# Mutating a minibinder against an Aspergillus ABM domain protein

A phenylalanine on a target helix, with leucines nearby and charged residues beyond them, gives this site its character. The target is an ABM domain-containing protein from Aspergillus, and the binder is a helical minibinder of 63 residues. All structures and changes in binding described here come from computation, not experiment.

Target sequence: MAEIHLIATLRPAPGKAAEVHPSHFLPRFALRRSLFTDLQLRQILCETAENVEQLEPSCLTFLLTECRRPDDTIEFKVIERWASQEALEQHQHKSWLRTMYTAFDERDLLAGPEEIEMLKVISGFTTR

Starting binder: MREYTEEDKEDEKEILRLLEILKKMGAEEILYFEGFTSDDIRAMSKKERQIVLKFLRRAVRKN

Structure prediction before any mutation:
């Protein structure tokens, strides 16, 4: 079976009430819009990456990365490589992954739905 | 104005302590807090300080 390559993109939701308060109630860091959602999302994604590393030997690559945009906002991108479609499907049914998505929803951590891009490898290598 | 309790003061002290530890370690996580002051911490809600504490404790443990 061919390996599966994908990138998942997660965009932290902007900050809420603190952004609209008068200046004496507005924390200065609130001008960064999404600090608290950045922190929570990063932590939950780190925990997921640890679970994948420890519990899913059919995951060949799982890199949690961040992209800082020119407006000082952050996006998280997870670069994934799975041994097979079956391996990816088994991952998608893990209880701790369901817990992760529940936390995103309950805490309103995402600005929009997670974007998943399935990739076809044209050229290159992953290890030497 | 909401009262700033002894618990809030203890949380502020712990946040500052953990930030200093991370600075000395050269940990990349400190970049989330660039320009951060105690005024910023005091302006947080209790929930926001707990979010920060959870993050900082994990960062110190990792490094």
């Amino acid at each position: 079976m061919a390996e599966i390559h994908l990138i998942a993109t997660l965009r932290p939701a902007p900050g809420k009430a603190a952004e609209v308060h008068p200046s004496h109630f507005l924390p200065r860091f609130a001008l960064r819009r999404s600090l608290f959602t950045d922190l929570q999302l990063r932590q939950i994604l780190c925990e997921t990456a640890e679970n994948v590393e420890q519990l899913e030997p059919s995951c060949l690559t799982f890199l949690l990365t961040e992209c800082r945009r020119p407006d000082d906002t952050i996006e998280f991108k997870v670069i994934e490589r799975w041994a097979s479609q079956e391996a990816l499907e088994q991952h998608q049914h893990k209880s701790w992954l369901r817990t992760m998505y529940t936390a995103f929803d309950e805490r309103d951590l995402l600005a929009g739905p997670e974007e998943i891009e399935m990739l076809k490898v044209i050229s290159g290598f992953t290890t030497r | 104005m909401r009262e700033y309790t002894e618990e809030d003061k203890e949380d502020e002290k712990e946040i500052l302590r953990l930030l200093e530890i991370l600075k000395k370690m050269g940990a990349e996580e400190i970049l989330y807090f660039e320009g951060f002051t105690s005024d910023d911490i005091r302006a947080m809600s209790k929930k926001e300080r707990q979010i920060v504490l959870k993050f900082l404790r994990r960062a110190v443990r990792k490094n």

Initially, the binder's second helix sets Tyr32 and two glutamates against target Arg42, while its fourth helix lies across target Phe36, Leu39 and Gln43. Each mutant is built on and compared with the baseline, the best design so far.

## Asp40Met, Met44Val and Glu48Val

In which direction do these mutations push binding?

Sharply downward, by prediction, with no reliable pose. In the baseline, binder Met44 and Glu48 rest on target Phe36, and Asp40 grazes target Pro27. Short valines may fail to cover the phenylalanine ring.

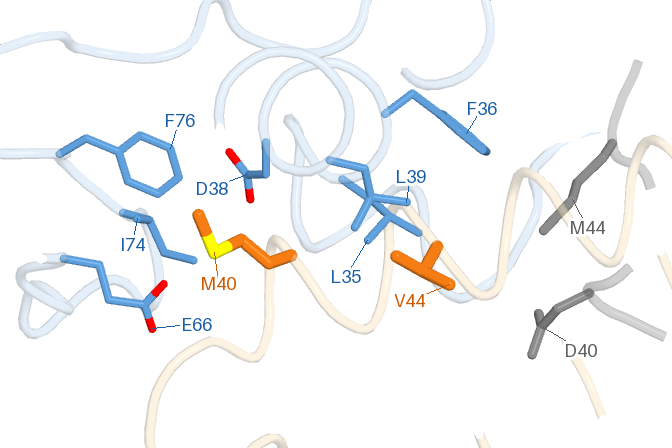
Met44Val and Asp40Met overlaid on the baseline pose near target Leu35, Phe36 and Leu39, with old side chains gray, new ones orange and target residues blue. Only one of the repeated predictions is pictured each time, with dashes for its possible hydrogen bonds; the text counts only contacts that most of the models share.

## Glu34Tyr, Ile51Ser and Phe55Tyr

What happens to affinity when these are introduced?

Predicted affinity plunges, and the binder finds no dependable placement. Binder Ile51 packs against target Phe36, Leu39 and Gln40, and Phe55 against Leu39, while Glu34 has no lasting contact. Hydroxyl groups probably suit this greasy patch poorly.

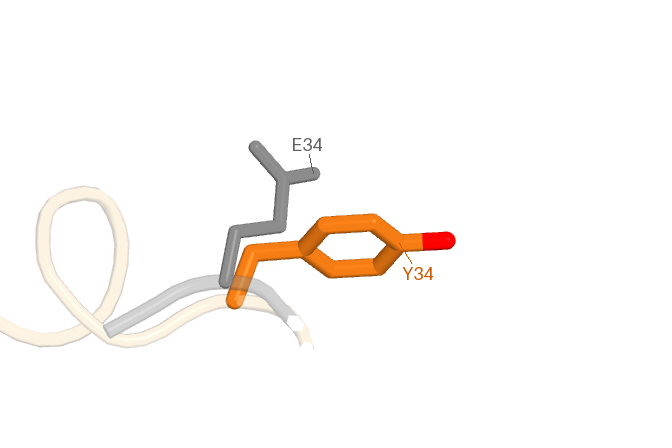
Glu34Tyr overlaid on the baseline pose, with no target residue near enough to draw.

## Met1Ile, Tyr32His and Glu48Asp

Should this mutant bind worse than the baseline?

Yes, far worse in the prediction, and its pose is uncertain. Binder Tyr32 nestles among target Leu35, Asp38, Leu39, Arg42 and Ile74, hydrogen bonding to Arg42 and Glu66. Histidine may lack that reach, as may aspartate in place of Glu48 on target Phe36. Binder Met1 has no steady partner.

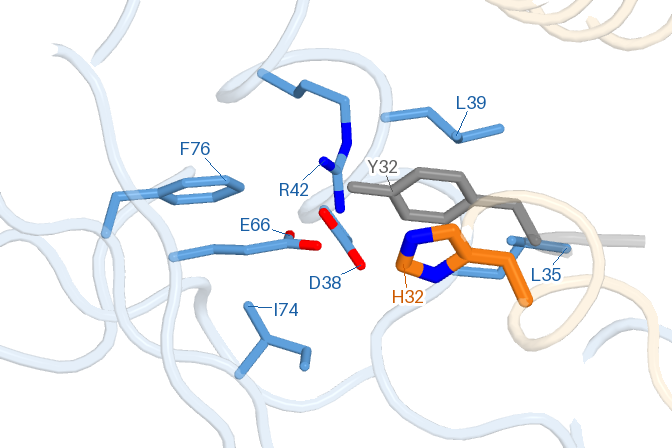
Tyr32His near target Leu35, Leu39, Arg42 and Glu66.

## Glu29Arg and Tyr32Phe

Which way does this pair move binding?

Steeply down, according to the prediction, leaving no trustworthy pose. Binder Glu29 forms a salt bridge with target Arg42, which an arginine would tend to repel. Phenylalanine keeps Tyr32's ring but lacks its hydrogen-bonding hydroxyl. Either change could be responsible.

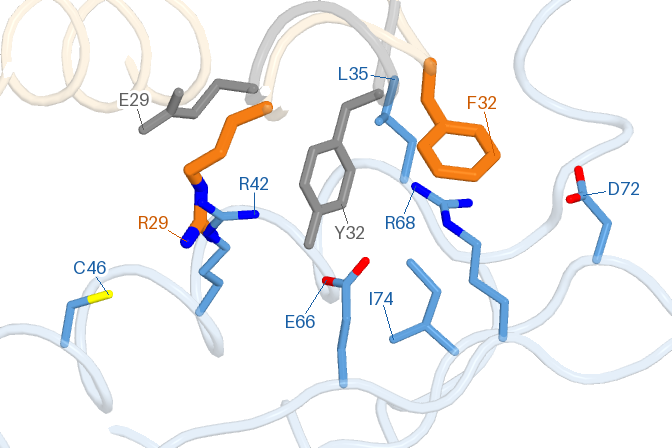
Tyr32Phe and Glu29Arg overlaid on the baseline pose near target Arg42, Glu66 and Ile74.

## Met44Ile and Lys54Tyr

How does affinity respond to these mutations?

Predicted affinity falls. Binder Ile44 still meets target Phe36, and Tyr54 keeps the lysine's packing on target Gln43 while adding a hydrogen bond to Glu47. The pose shifts, but these contacts do not explain the loss.

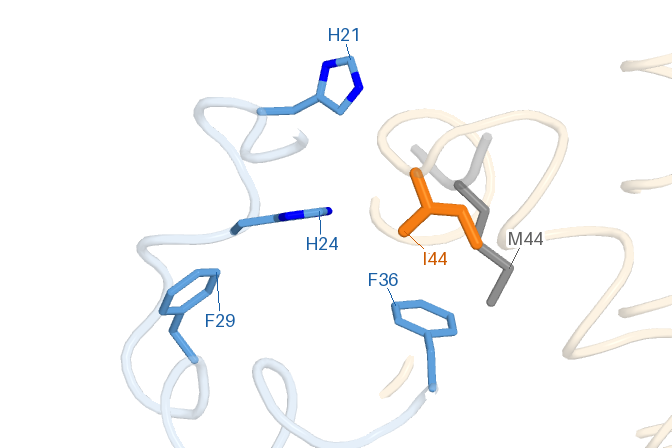
Met44Ile near target His24, Phe29 and Phe36.

## Met1Ser and Met25Lys

Is this mutant expected to bind worse?

No, it is predicted to bind better, and it becomes the baseline. Both mutations replace methionine with something more polar, but neither position holds a steady target contact before or after, so the interface offers no explanation.

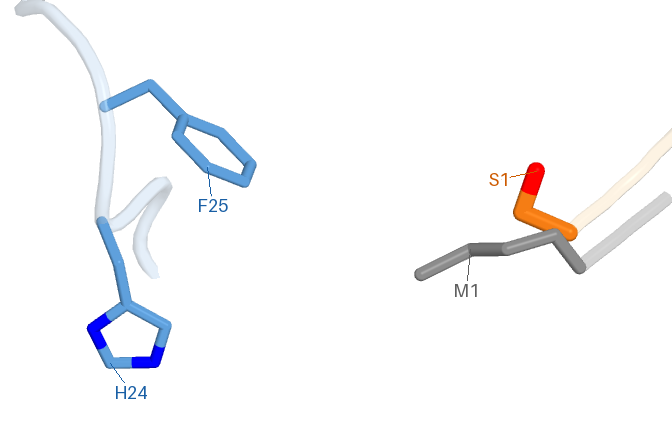
Met1Ser with target His24 and Phe25.

## Lys54Glu and Phe55Tyr

Where do these mutations take binding?

Far downward, in the prediction. Binder Glu54 loses the lysine's contact with target Gln43, perhaps repelled by nearby target Glu47. Tyr55 still packs on target Leu39 and Arg42, but the pose moves: binder Glu29 loses its salt bridge to Arg42, Tyr32 its packing on Arg42, and Phe33 its packing on Leu39.

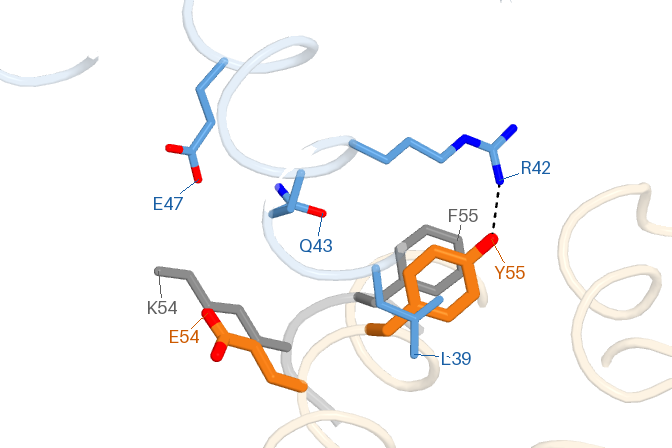
Phe55Tyr and Lys54Glu near target Leu39, Arg42, Gln43 and Glu47.

## Glu28Asp, Tyr32Gln and Glu48Met

What becomes of affinity with these changes?

Computed affinity drops steeply, and no convincing pose emerges. The mutations shorten binder Glu28, a salt-bridge partner of target Arg42, remove Tyr32's ring, and neutralize Glu48 beside target Phe36. Glutamine can hydrogen bond but probably cannot replace aromatic packing.

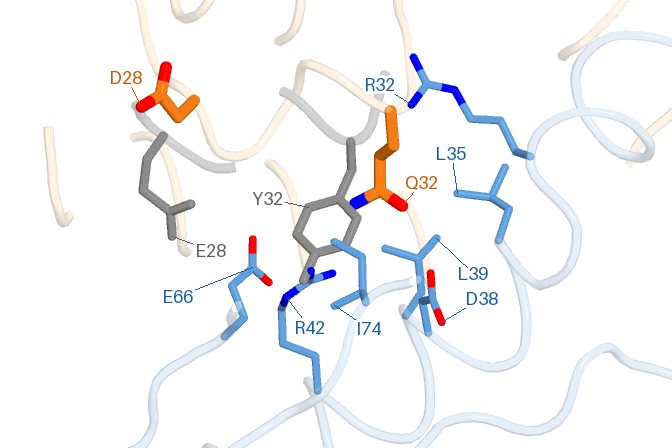
Tyr32Gln and Glu28Asp near target Leu35, Arg42 and Glu66.

## Ile51Gln and Arg58His

Should this pair weaken binding?

Yes, greatly, by prediction, with the placement unresolved. Binder Arg58 packs on target Gln43 and pairs with Glu50, a salt bridge histidine is unlikely to keep. Glutamine at 51, like serine earlier, brings a polar group to target Phe36 and Leu39, a plausible cost.

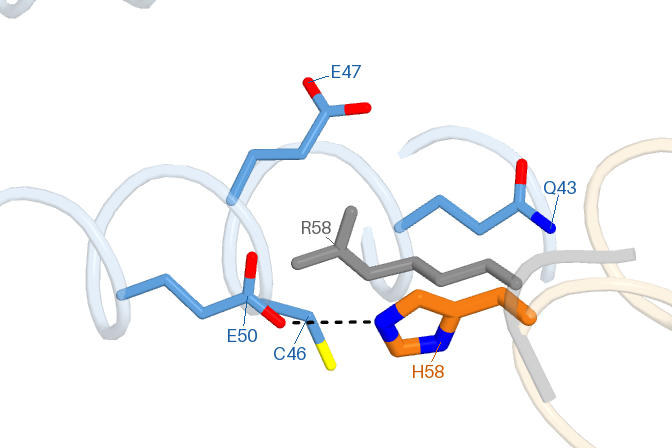
Arg58His near target Gln43, Glu47 and Glu50.

## Gly35Lys and Lys54Ser

In which direction does this pair push binding?

Neither way; predicted binding stays about level, and the baseline stands. Binder Ser54 trades packing on target Gln43 for a hydrogen bond to it, perhaps an even exchange. Binder position 35 has no steady contact in either form.

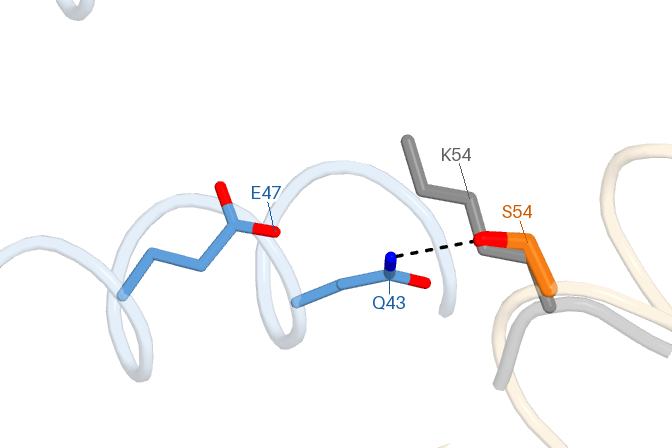
Lys54Ser near target Gln43 and Glu47.

## Arg58Gly and Lys62Arg

What happens to affinity with these mutations?

Predicted affinity rises greatly, making this the new baseline. Binder Gly58 gives up the salt bridge to target Glu50 and only brushes Gln43. Arg62, however, hydrogen bonds to Gln43 and packs on target Cys46, where lysine had no steady contact. Binder Tyr32 also gains a backbone hydrogen bond with target Arg32. Removing bulk at 58 may let the helix end settle closer, though neither mutation is tested alone.

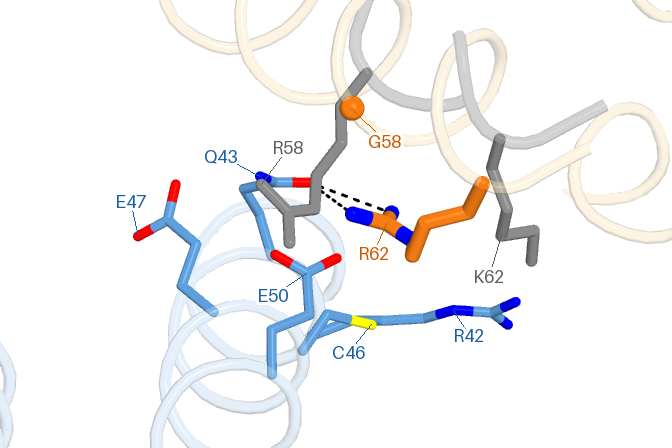
Arg58Gly and Lys62Arg near target Gln43, Cys46 and Glu50.

## Leu31Ser and Lys54Leu

Would this mutant bind worse than the baseline?

No, about the same in the prediction, and it is not kept. Binder Ser31 loses leucine's faint contact with target Arg32. Leu54 merely skims target Gln43 and forfeits the salt bridge Lys54 now makes with Glu47, suggesting that bridge adds little.

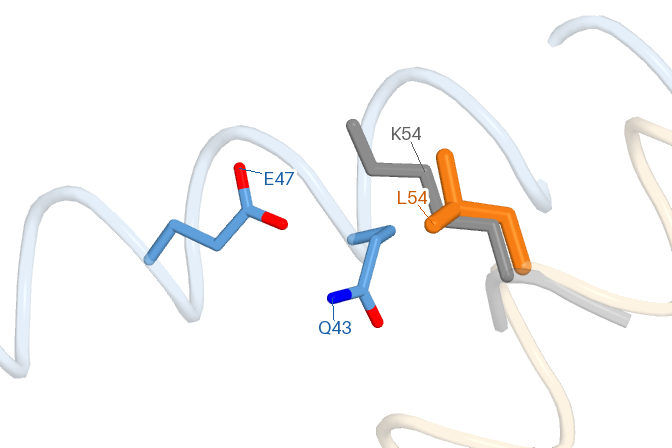
Lys54Leu near target Gln43 and Glu47.

## Glu28Pro and Glu48Gln

Which way do these mutations send binding?

Strongly downward, as computed, with no settled pose. Proline removes binder Glu28's salt bridge to target Arg42 and may distort the second helix. Gln48 keeps glutamate's size beside target Phe36 but drops its charge, which could also matter.

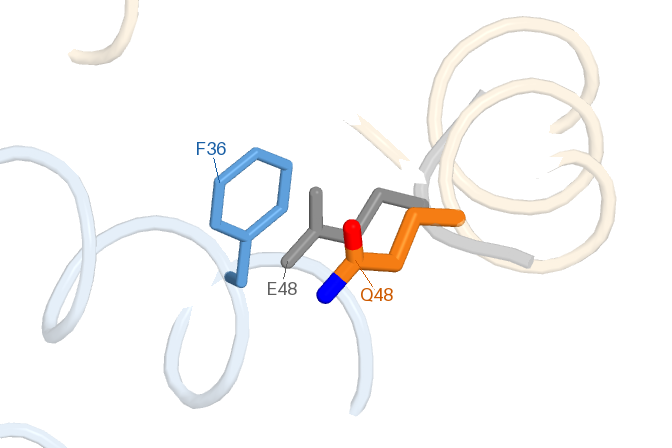
Glu48Gln beside target Phe36.

## Lys9Glu, Lys23Arg and Lys54Leu

What do these mutations do to affinity?

Predicted affinity holds roughly steady, so the baseline remains. Binder positions 9 and 23 make no lasting target contact before or after. Leu54 again loses the bridge to target Glu47 and grazes Gln43, while binder Phe36 picks up packing on target Phe29.

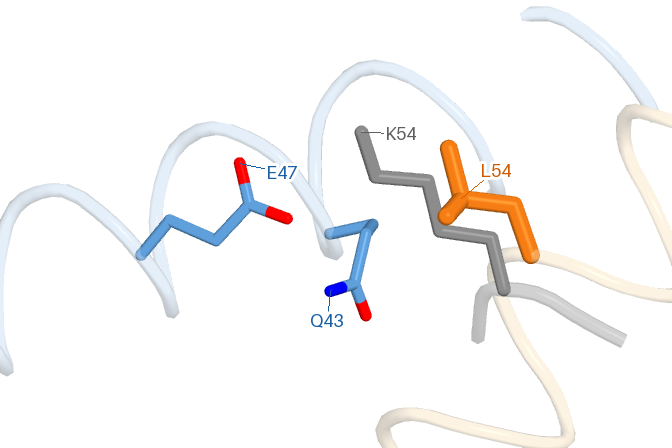
Lys54Leu alongside target Gln43 and Glu47.

## Leu31Phe, Tyr32Gln and Glu48Gln

Should we expect weaker binding here?

Yes, much weaker by prediction, and without a credible pose. Binder Leu31 only brushes target Arg32, so the likelier costs are losing Tyr32's fit against target Leu35, Leu39, Arg42 and Ile74, or altering Glu48 at target Phe36.

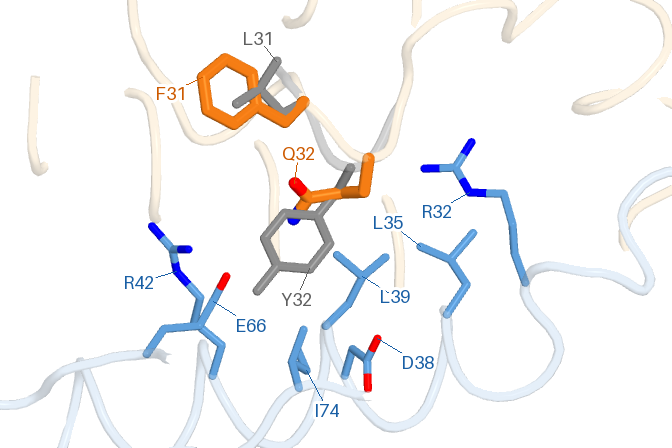
Tyr32Gln and Leu31Phe overlaid on the baseline pose near target Arg32, Leu35 and Arg42.

## Asp40Glu and Phe55Trp

In which direction do these changes move binding?

A long way down, in the prediction, with the pose left in doubt. Binder Asp40 lies against target Phe29, and Phe55 against target Leu39 and Arg42. Both replacements are larger and may crowd those surfaces.

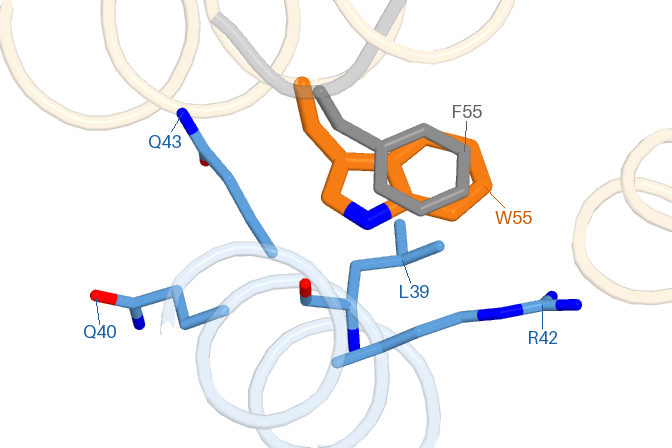
Phe55Trp near target Leu39, Arg42 and Gln43.

## Phe36Val, Asp40Thr and Arg42Lys

How does affinity fare with these binder mutations?

Predicted affinity rises, and the mutant becomes the baseline. Binder Val36 gives up phenylalanine's packing on target Arg32 and Leu35 and just touches Leu31. Thr40 packs on target Leu31, where aspartate met Phe29, and Lys42 grazes target His24, where arginine had no steady contact.

Binder Asp39 now packs on target Pro27, while Ala43 packs on target His24 and makes a backbone hydrogen bond with Arg28. Binder Tyr32 loses its backbone bond with target Arg32. Together, the changes may seat the third helix more snugly.

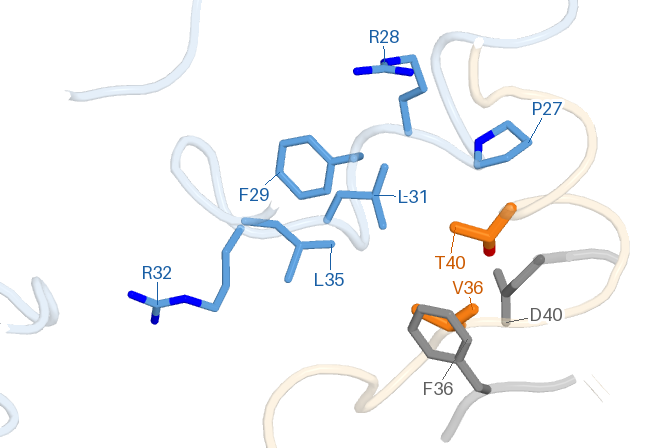
Asp40Thr and Phe36Val near target Pro27, Phe29, Leu31 and Arg32.

## Phe55Ile and Gly58Val

Is this pair likely to bind worse?

Yes, far worse as modelled, with no reliable placement. Isoleucine is hydrophobic but lacks the flat ring that binder Phe55 lays on target Leu39 and Arg42. Valine adds bulk where Gly58 skims target Gln43 and may hold the helix away.

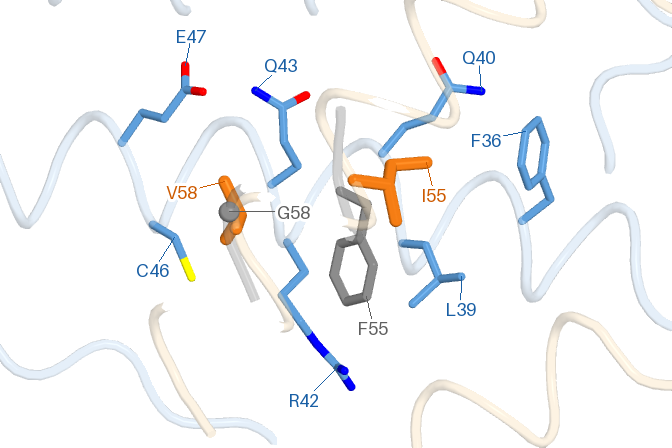
Phe55Ile and Gly58Val near target Leu39, Arg42 and Gln43.

## Glu34Ala and Val52Phe

Where does this pair push binding?

Sharply downward, by prediction, and the pose is uncertain. Binder Glu34 scarcely reaches target Ala30, whereas Val52 packs on target Phe36. A bulky ring at 52 is the likelier problem, since it may not fit there.

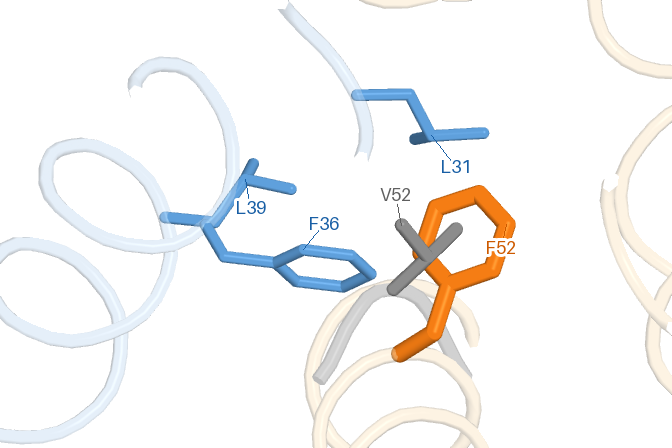
Val52Phe near target Leu31, Phe36 and Leu39.

## The resulting design

The best design overall carries Met1Ser, Met25Lys, Phe36Val, Asp40Thr, Arg42Lys, Arg58Gly and Lys62Arg. It is predicted to bind far better than the starting binder, with a confidently modelled interface.

Final binder: SREYTEEDKEDEKEILRLLEILKKKGAEEILYFEGVTSDTIKAMSKKERQIVLKFLRGAVRRN

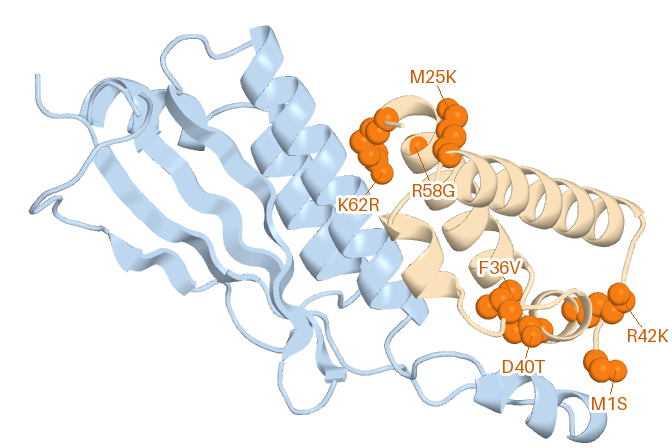
The whole final complex, with the target pale blue, the binder pale orange and side chains that differ from the start as orange spheres.

## What the target wants

Because the mutations come in groups, preferences at individual positions are inferences.

Around target Phe36 and Leu39, the predictions favor closely fitted hydrophobic side chains: binder Phe33, Met44, Ile51, Val52 and Phe55. Glu48 belongs here too, packing on Phe36 and, in the final design, forming a salt bridge with target Arg28. At target Arg42, they favor acidic binder residues at 28 and 29, plus tyrosine at 32, which combines ring packing with hydrogen bonds to Arg42 and Glu66.

At the edges, they favor compact residues such as binder Thr40 and Ala43 against target Leu31, His24 and Arg28. They also favor glycine at 58 together with arginine at 62, which reaches target Gln43 and Cys46, while binder Arg61 pairs with target Glu50. Binder position 54 accepts lysine, serine or leucine, although mutants with tyrosine or glutamate there fare worse.

The predictions argue against replacing binder Tyr32, Glu48 or Phe55, even conservatively, and against polar residues at 51, longer side chains at 40, bulk at 52, or a positive charge facing target Arg42.